The target was the adenylyltransferase SoFic-like C-terminal domain-containing protein from bacteria.

Target sequence: MLEGISQTAQQTIDLIGQIRELMQHTKHRMRDECPKIYRQELLNNLFNHPYTKIEFVMEDLAVSRITATKYLDELASIGLLDKTKVGRSNFYINTPLMALFLERA

Starting nanobody sequence, numbered sequentially along the chain: QVQLVESGGGLVQAGGSLRLSCTASGRIDSDLNFAWFRQAPGKEREFLATVFGEDDIRYYMDSVKGRFTISRDKGKNTVYLQMDSLKPEDTAVYYCTAFYLEDILNKYWGQGTQVTVSS

Predicted complex (target, then binder):
């Protein structure tokens, strides 16, 4: 019991550390490659879930649909997000973060 | 609700190649995505590669990038893992998984297929 609890806690700590490192790497890439759209709120939005959407960015950043679309399409154009359709909606996948989530059992 | 069956495992010499297959059946729709994992004896399960989205976006972990290729045939509900330049450290049970992007933590799993790479 104690060993199993310790293993789960260590796996969670490791995941949190990996996400933090990915977030720092993503932050540096955004500041280097798309500094005009970089905002902490945008970076935070990309890491709330392994995917994001125009509506999420509109809500989190309080921006128009046109502005949210511009931000996400620019991030996709530089390879930070992978744009794909799920049903009729466009999803923007933070693919390295998705990989970290896939690793969880 | 979704069943996955892997095949193509076996014994191969170092430097060789294998192609794993995994066929999905059951309640499947076009939004289902796939990944490959492996687990060597005494080690934690390791994520290797995924293919997802309408345009078959692919992502590989560094340990297999350049040596392994994931692909799929949507008409056959089958995902593949082409493994080239195999090394003894690739010896493991290989698992196919399936998932929806909105529900990544709730993956479907196959039973696994053994790959053994001799030196």

Every structure and outcome described here was predicted by computation, and none was measured.

## Variant 1: F52W/E54W

The CDR2 mutations F52W/E54W were inferior by the score to the starting nanobody, which remained the parent sequence. F52 had rested against target I93, T95 and M98, while the backbone of E54 had hydrogen-bonded to target T84. The variant bound differently in the model, with W52 against target P50, Y51 and M98 and W54 without a lasting partner. The added bulk may have displaced CDR2, although neither mutation could be blamed individually.

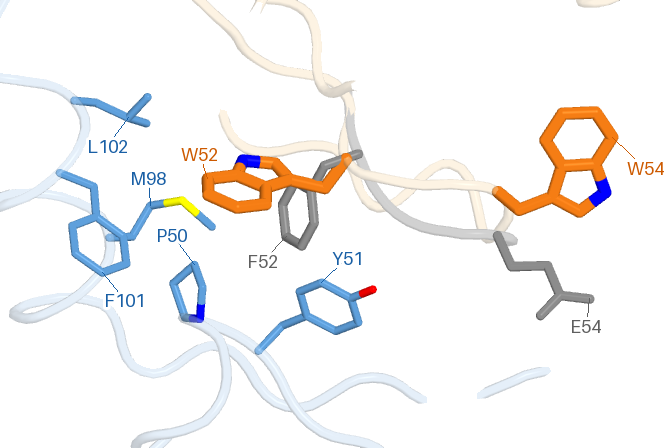
F52W/E54W near target P50, Y51, M98, F101 and L102, with the earlier binder overlaid on the new pose; old side chains are gray, new ones orange and target residues blue. These views use one predicted model apiece and draw its polar contacts as dashes; the text goes by what most predictions agree on, which may be fewer bonds.

## Variant 2: D31N/I57M

D31N/I57M left predicted binding essentially unchanged and was not carried forward. In CDR1, N31 exchanged the aspartate's contact with target V86 for a hydrogen bond to the backbone of target G87. In CDR2, the longer M57 extended the isoleucine's contact with target D82 to K83 and T84 on the same strand. These new contacts brought no net benefit.

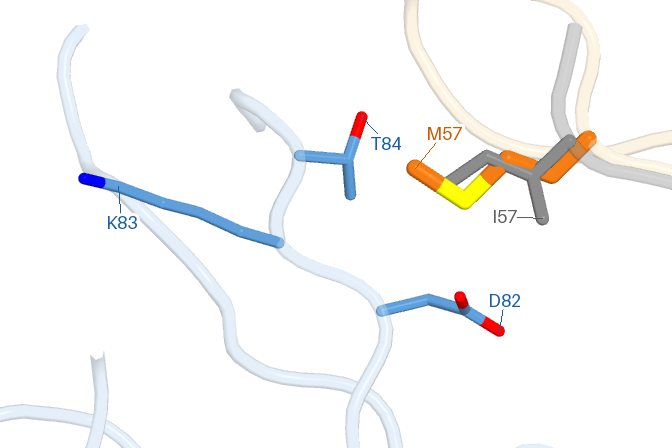
I57M beside target D82, K83 and T84.

## Variant 3: Y59H/L101E

Y59H/L101E was predicted to be very harmful and was discarded. Y59 of CDR2 had covered target T95 and A99, and L101 of CDR3 had touched target I93. The variant could not be placed reliably on the target. Shrinking the aromatic ring and putting a charge beside a hydrophobic residue were both plausible causes, which this pairing could not separate.

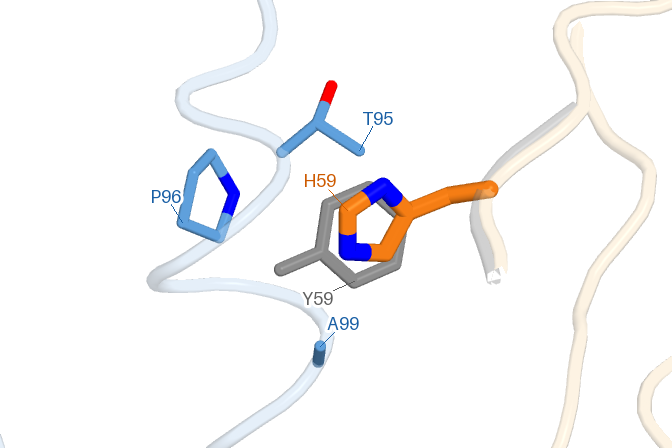
Y59H near target T95, P96 and A99, with the variant overlaid on the parent's pose.

## Variant 4: F99W

For F99W in CDR3, the predicted effect was negative, so the parent sequence was kept. The tryptophan met target L102 just as the phenylalanine had, and binder L101 gained a contact with target V86. The contacts did not explain the decline, though the larger ring may have fitted less comfortably.

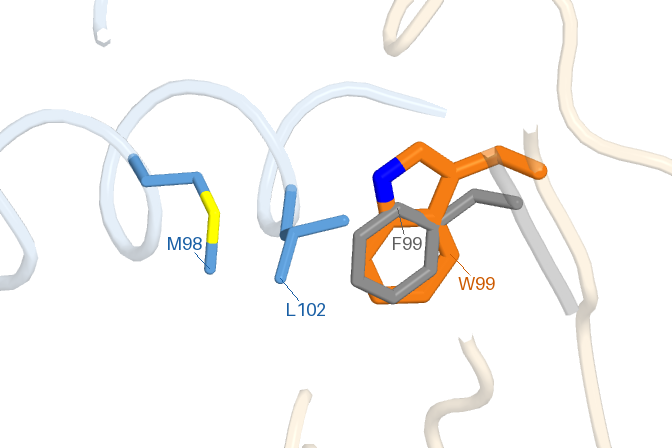
F99W beside target M98 and L102.

## Variant 5: F52W/G53E

With F52W/G53E, predicted binding was sharply reduced, and the variant was rejected. No reliable binding mode emerged to replace that of the parent, in which F52 lay against target I93, T95 and M98 and G53 only grazed target T84. Glycine permits close approaches and unusual backbone angles, so its loss may have compounded the effect of a larger ring next door.

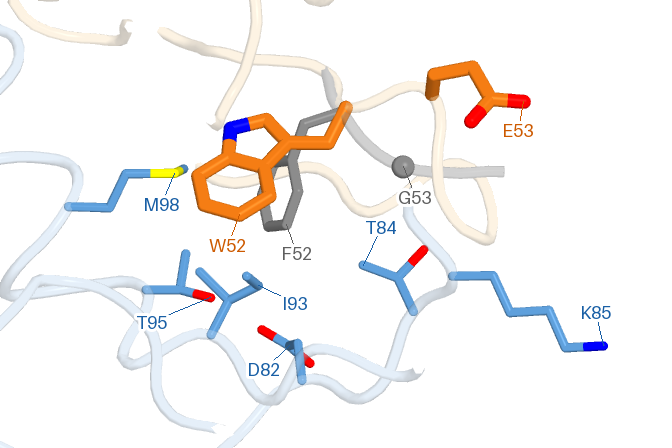
F52W/G53E near target D82, T84, K85, I93, T95 and M98, with the variant overlaid on the parent's pose.

## Variant 6: I104W

The CDR3 mutation I104W was expected to hurt and was not retained. Tryptophan reached the same hydrophobic target residues as isoleucine, namely P50, M98, F101 and L102, but the nanobody shifted. Binder F52 left target I93 and T95 for Y51, and binder E54 lost its backbone hydrogen bond to target T84. The patch apparently accommodated the indole only at the expense of the original CDR2 placement.

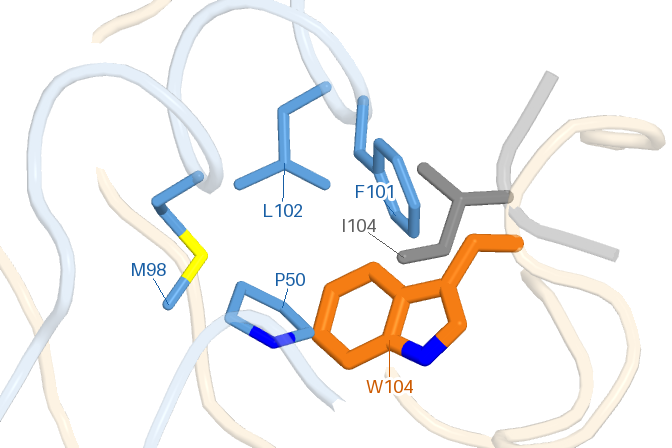
I104W among target P50, M98, F101 and L102, with the earlier binder overlaid on the new pose.

## Variant 7: E102Y

E102Y, also in CDR3, was predicted to be harmless but offered no advantage, and the parent sequence stood. The glutamate had leaned against target F91, whereas the tyrosine merely brushed target Y51. Neither the negative charge nor that particular contact with F91 therefore appeared essential.

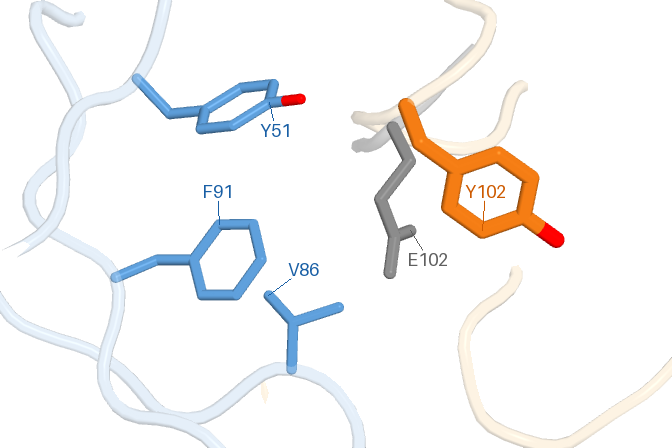
E102Y near target Y51, V86 and F91.

## Variant 8: F99R

F99R was far inferior by the score and was dropped. The phenylalanine had lain against target L102, and with arginine in its place the complex could not be modelled with confidence. A charged guanidinium group was probably a poor partner for this leucine, since burying it would cost hydration with little in return.

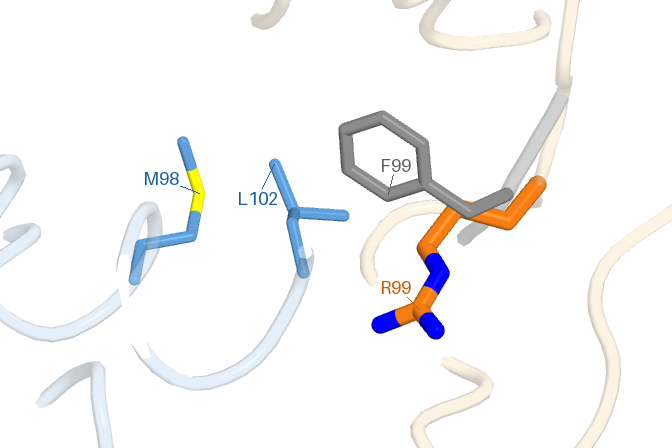
F99R near target M98 and L102, with the variant overlaid on the parent's pose.

## Variant 9: L101I

L101I improved predicted binding and became the parent sequence. Leucine had contacted only target I93, while isoleucine also reached target Y51 and F91. Elsewhere, binder F99 gained target M98, and framework E44 formed a hydrogen bond to target Q11. Because the two side chains are isomers, the gain probably came from shape, with branching nearer the backbone suiting this hydrophobic cluster.

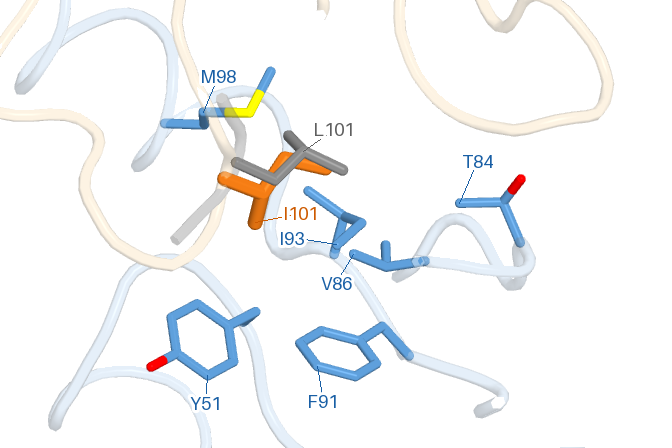
L101I among target Y51, T84, V86, F91, I93 and M98.

## Variant 10: F52M/I104M

The predicted effect of F52M/I104M was negative, and neither mutation was kept. As the nanobody shifted, M52 traded target I93 and T95 for P50 and Y51, and M104 traded target M98 for P50. Framework F47 also lost target A99. Flexible methionines may have located the binder less firmly than a ring and a branched side chain, although their separate effects were unresolved.

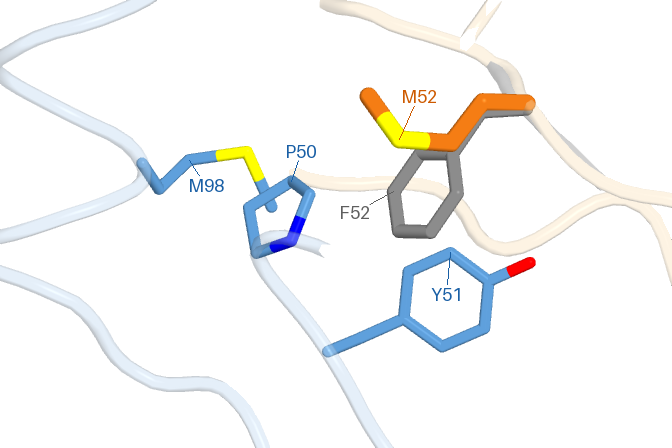
F52M near target P50, Y51 and M98, with the earlier binder overlaid on the new pose.

## Variant 11: D55N

D55N in CDR2 was superior by the score and joined L101I in the parent sequence. The aspartate had made only glancing contact with target K83 and T84. Asparagine hydrogen-bonded to the backbone of the former and also to the latter. An amide can donate hydrogen bonds as well as accept them, which a charged carboxylate cannot, and this probably suited the exposed polar groups of the strand.

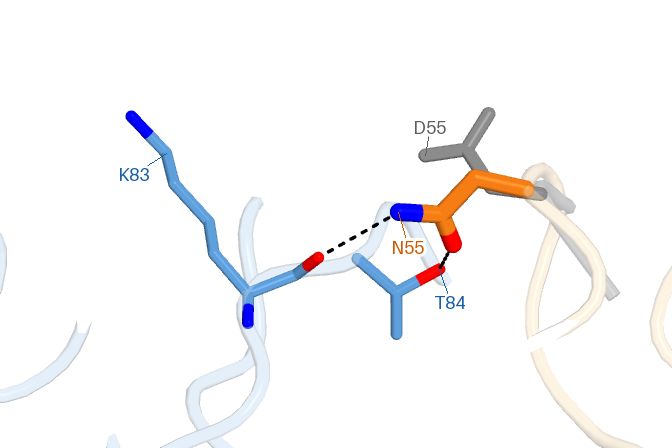
D55N beside target K83 and T84.

## Variant 12: E54D/I104V

E54D/I104V was expected to help, and both mutations entered the parent sequence. D54 preserved the glutamate's backbone hydrogen bond to target T84 and its contact with target K85, while adding hydrogen bonds to T84 and the K85 backbone. V104 gave up target M98 but kept F101 and L102, and binder K107 regained contact with target L102. The shorter acid may have met the strand more neatly, but the benefit could not be assigned to either mutation alone.

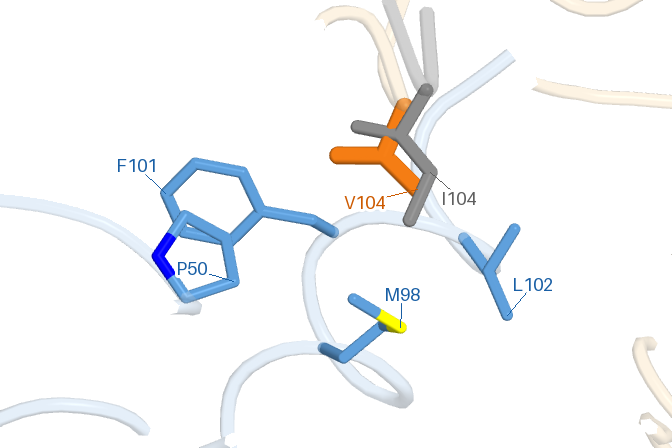
I104V near target P50, M98, F101 and L102.

## Variant 13: G53K

G53K greatly reduced predicted binding and was rejected. Glycine had sat just within reach of target T84, whereas lysine found no consistent partner. The nanobody shifted, bringing F52 and D54 toward target Y51 and separating D31 from target V86 and G87. Together with the earlier variant containing G53E, this suggested that the loop needed glycine's small size or backbone freedom.

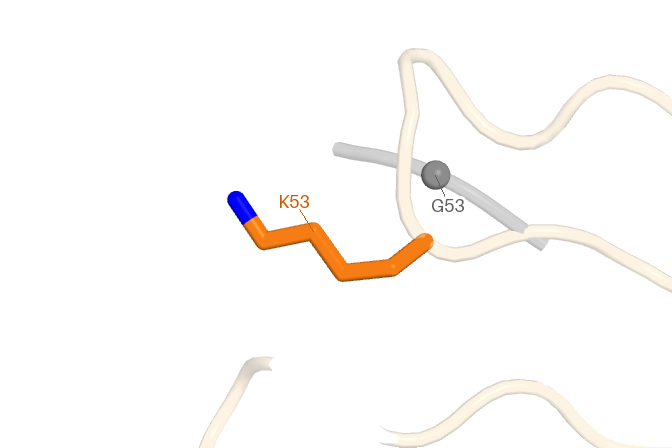
G53K with the earlier binder overlaid on the new pose, no target residue being close enough to be drawn.

## Variant 14: N55D

The reversion N55D was predicted to be harmful, so asparagine stayed. Aspartate bonded to target T84 through its own backbone but lost the hydrogen bond to target K83. Neighboring D54 also lost the bonds it had gained in variant 12, although it formed a backbone-to-backbone bond with target K85. The amide thus seemed to support a polar network extending beyond its own position.

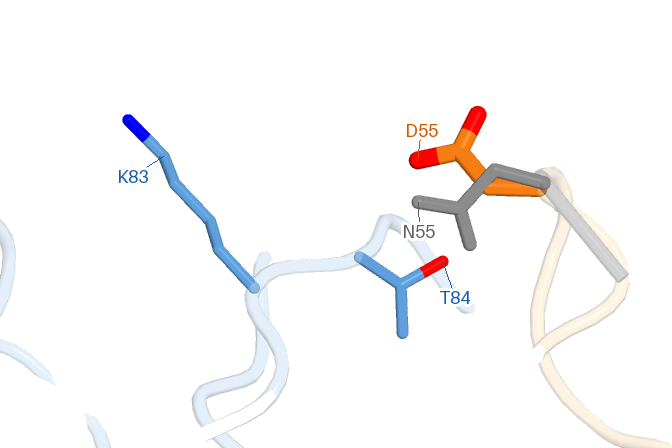
N55D beside target K83 and T84.

## Variant 15: N55L

N55L had a strongly negative predicted effect and was discarded. Leucine resembles asparagine in size, but its side chain cannot form hydrogen bonds. The links to target K83 and T84 disappeared, and L55 settled against target Y51 and F91 in a shifted complex. This hydrophobic contact evidently did not compensate for leaving the strand.

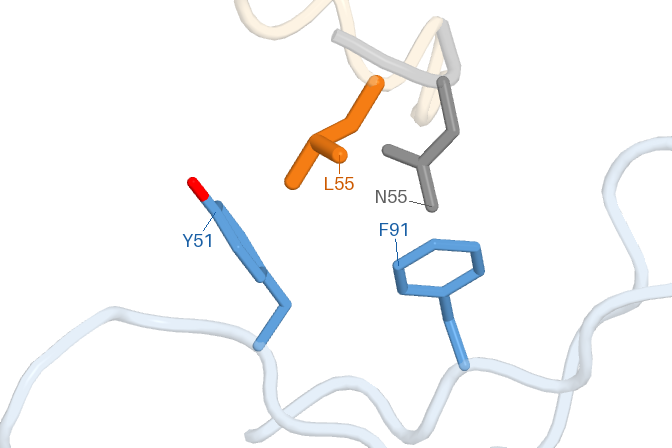
N55L beside target Y51 and F91, with the earlier binder overlaid on the new pose.

## Variant 16: E102S

E102S proved far inferior by the score, leaving the parent sequence in place. Glutamate had contacted target Y51 and F91 in this background, while serine maintained no contact. The nanobody shifted, drawing CDR2 onto target Y51 and D31 away from target V86 and G87. Since tyrosine had been tolerated in an earlier background, side-chain size may have mattered more here than charge.

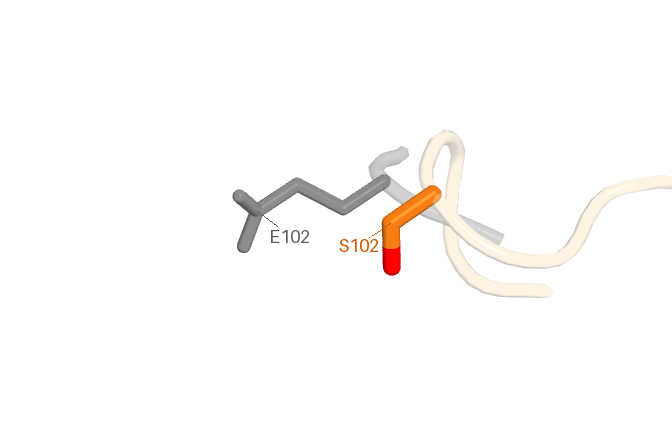
E102S with the earlier binder overlaid on the new pose, no target residue being close enough to be drawn.

## Variant 17: I57Y

I57Y was expected to hurt and was not adopted. Tyrosine kept the isoleucine's contacts with target D82 and T84, reached target I93 and T95, and hydrogen-bonded to T95. However, binder D31 lost target V86 and G87, and binder F47 lost target A99. The bulky ring may have gained its local contacts by disturbing others, a cost not evident in the variant carrying the slimmer methionine.

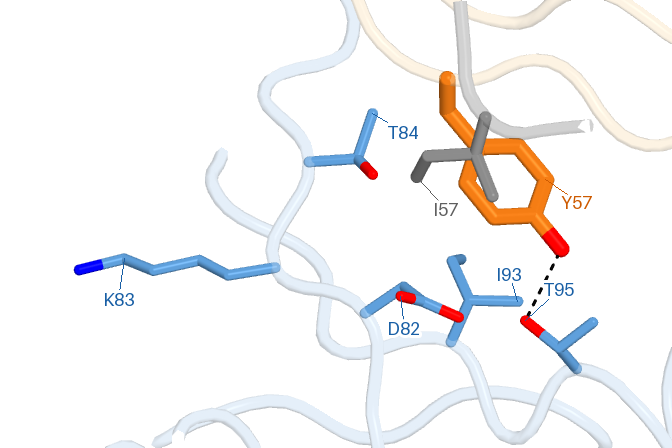
I57Y among target D82, K83, T84, I93 and T95.

## Variant 18: F99A

Under F99A, predicted binding was markedly reduced, and the mutation was rejected. Alanine held neither of the phenylalanine's contacts with target M98 and L102, and framework F37 also lost target L102. Removing the ring probably left a gap in the hydrophobic packing. Phenylalanine had thus outperformed a larger, a charged and a smaller replacement.

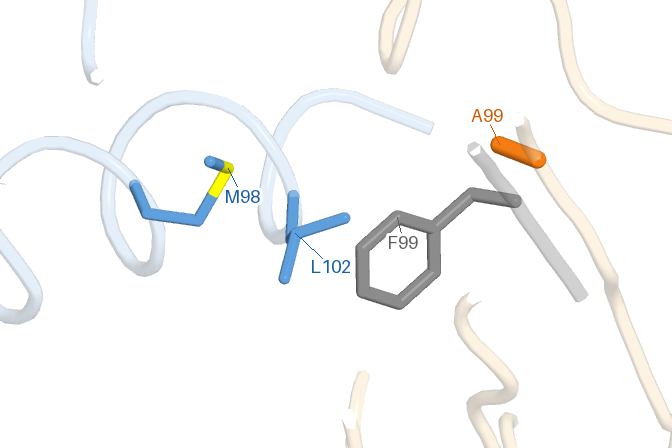
F99A near target M98 and L102.

## Variant 19: I101W

I101W was predicted to be very harmful and was not kept. Isoleucine had nestled among target Y51, F91 and I93, but tryptophan lay against target H49, P50 and F101 in a shifted complex. Binder D31 and F47 again lost contacts. The original site presumably had room for a compact aliphatic side chain but not for an indole.

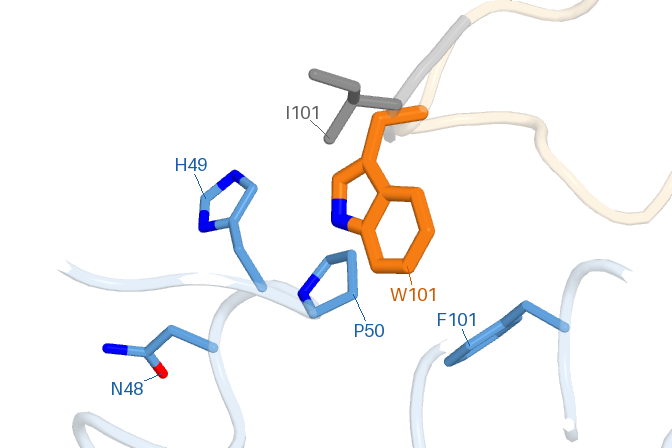
I101W near target N48, H49, P50 and F101, with the earlier binder overlaid on the new pose.

## The final design and the preferences of the target

The best design was variant 12, which carried E54D/D55N/L101I/I104V. It was far superior by the score to the starting nanobody, and its interface was predicted with confidence.

Final sequence: QVQLVESGGGLVQAGGSLRLSCTASGRIDSDLNFAWFRQAPGKEREFLATVFGDNDIRYYMDSVKGRFTISRDKGKNTVYLQMDSLKPEDTAVYYCTAFYIEDVLNKYWGQGTQVTVSS

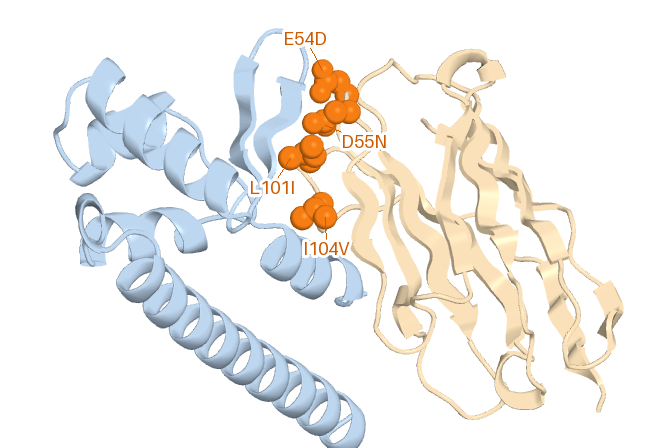
The final complex, with the target in pale blue, the binder in pale orange and the side chains that differ from the start as orange spheres.

The predictions favored a closely fitted hydrophobic surface against the target helix bearing M98, F101 and L102. Binder F99 was preferred over every alternative tried, and position 104 did well with a small branched side chain, though valine was tested only alongside E54D. Binder F37, F47, T50, L105 and K107 also met this region but were never varied. Against target Y51, F91 and I93, the predictions favored isoleucine at binder position 101 and a side chain larger than serine at 102. Binder F52 and Y59 covered the start of the helix, and each was replaced only in double mutants, all of them inferior.

Along target K83 to K85, the predictions favored short hydrogen-bonding side chains, namely N55 and probably D54, with glycine retained at binder position 53 and an aliphatic residue at 57. They disfavored tryptophan at binder positions 99, 101 and 104, charge or truncation at 99, and a hydrophobic residue at 55. Additional contacts were not enough in themselves, and variants that moved CDR2 toward target Y51 were consistently predicted to bind less well.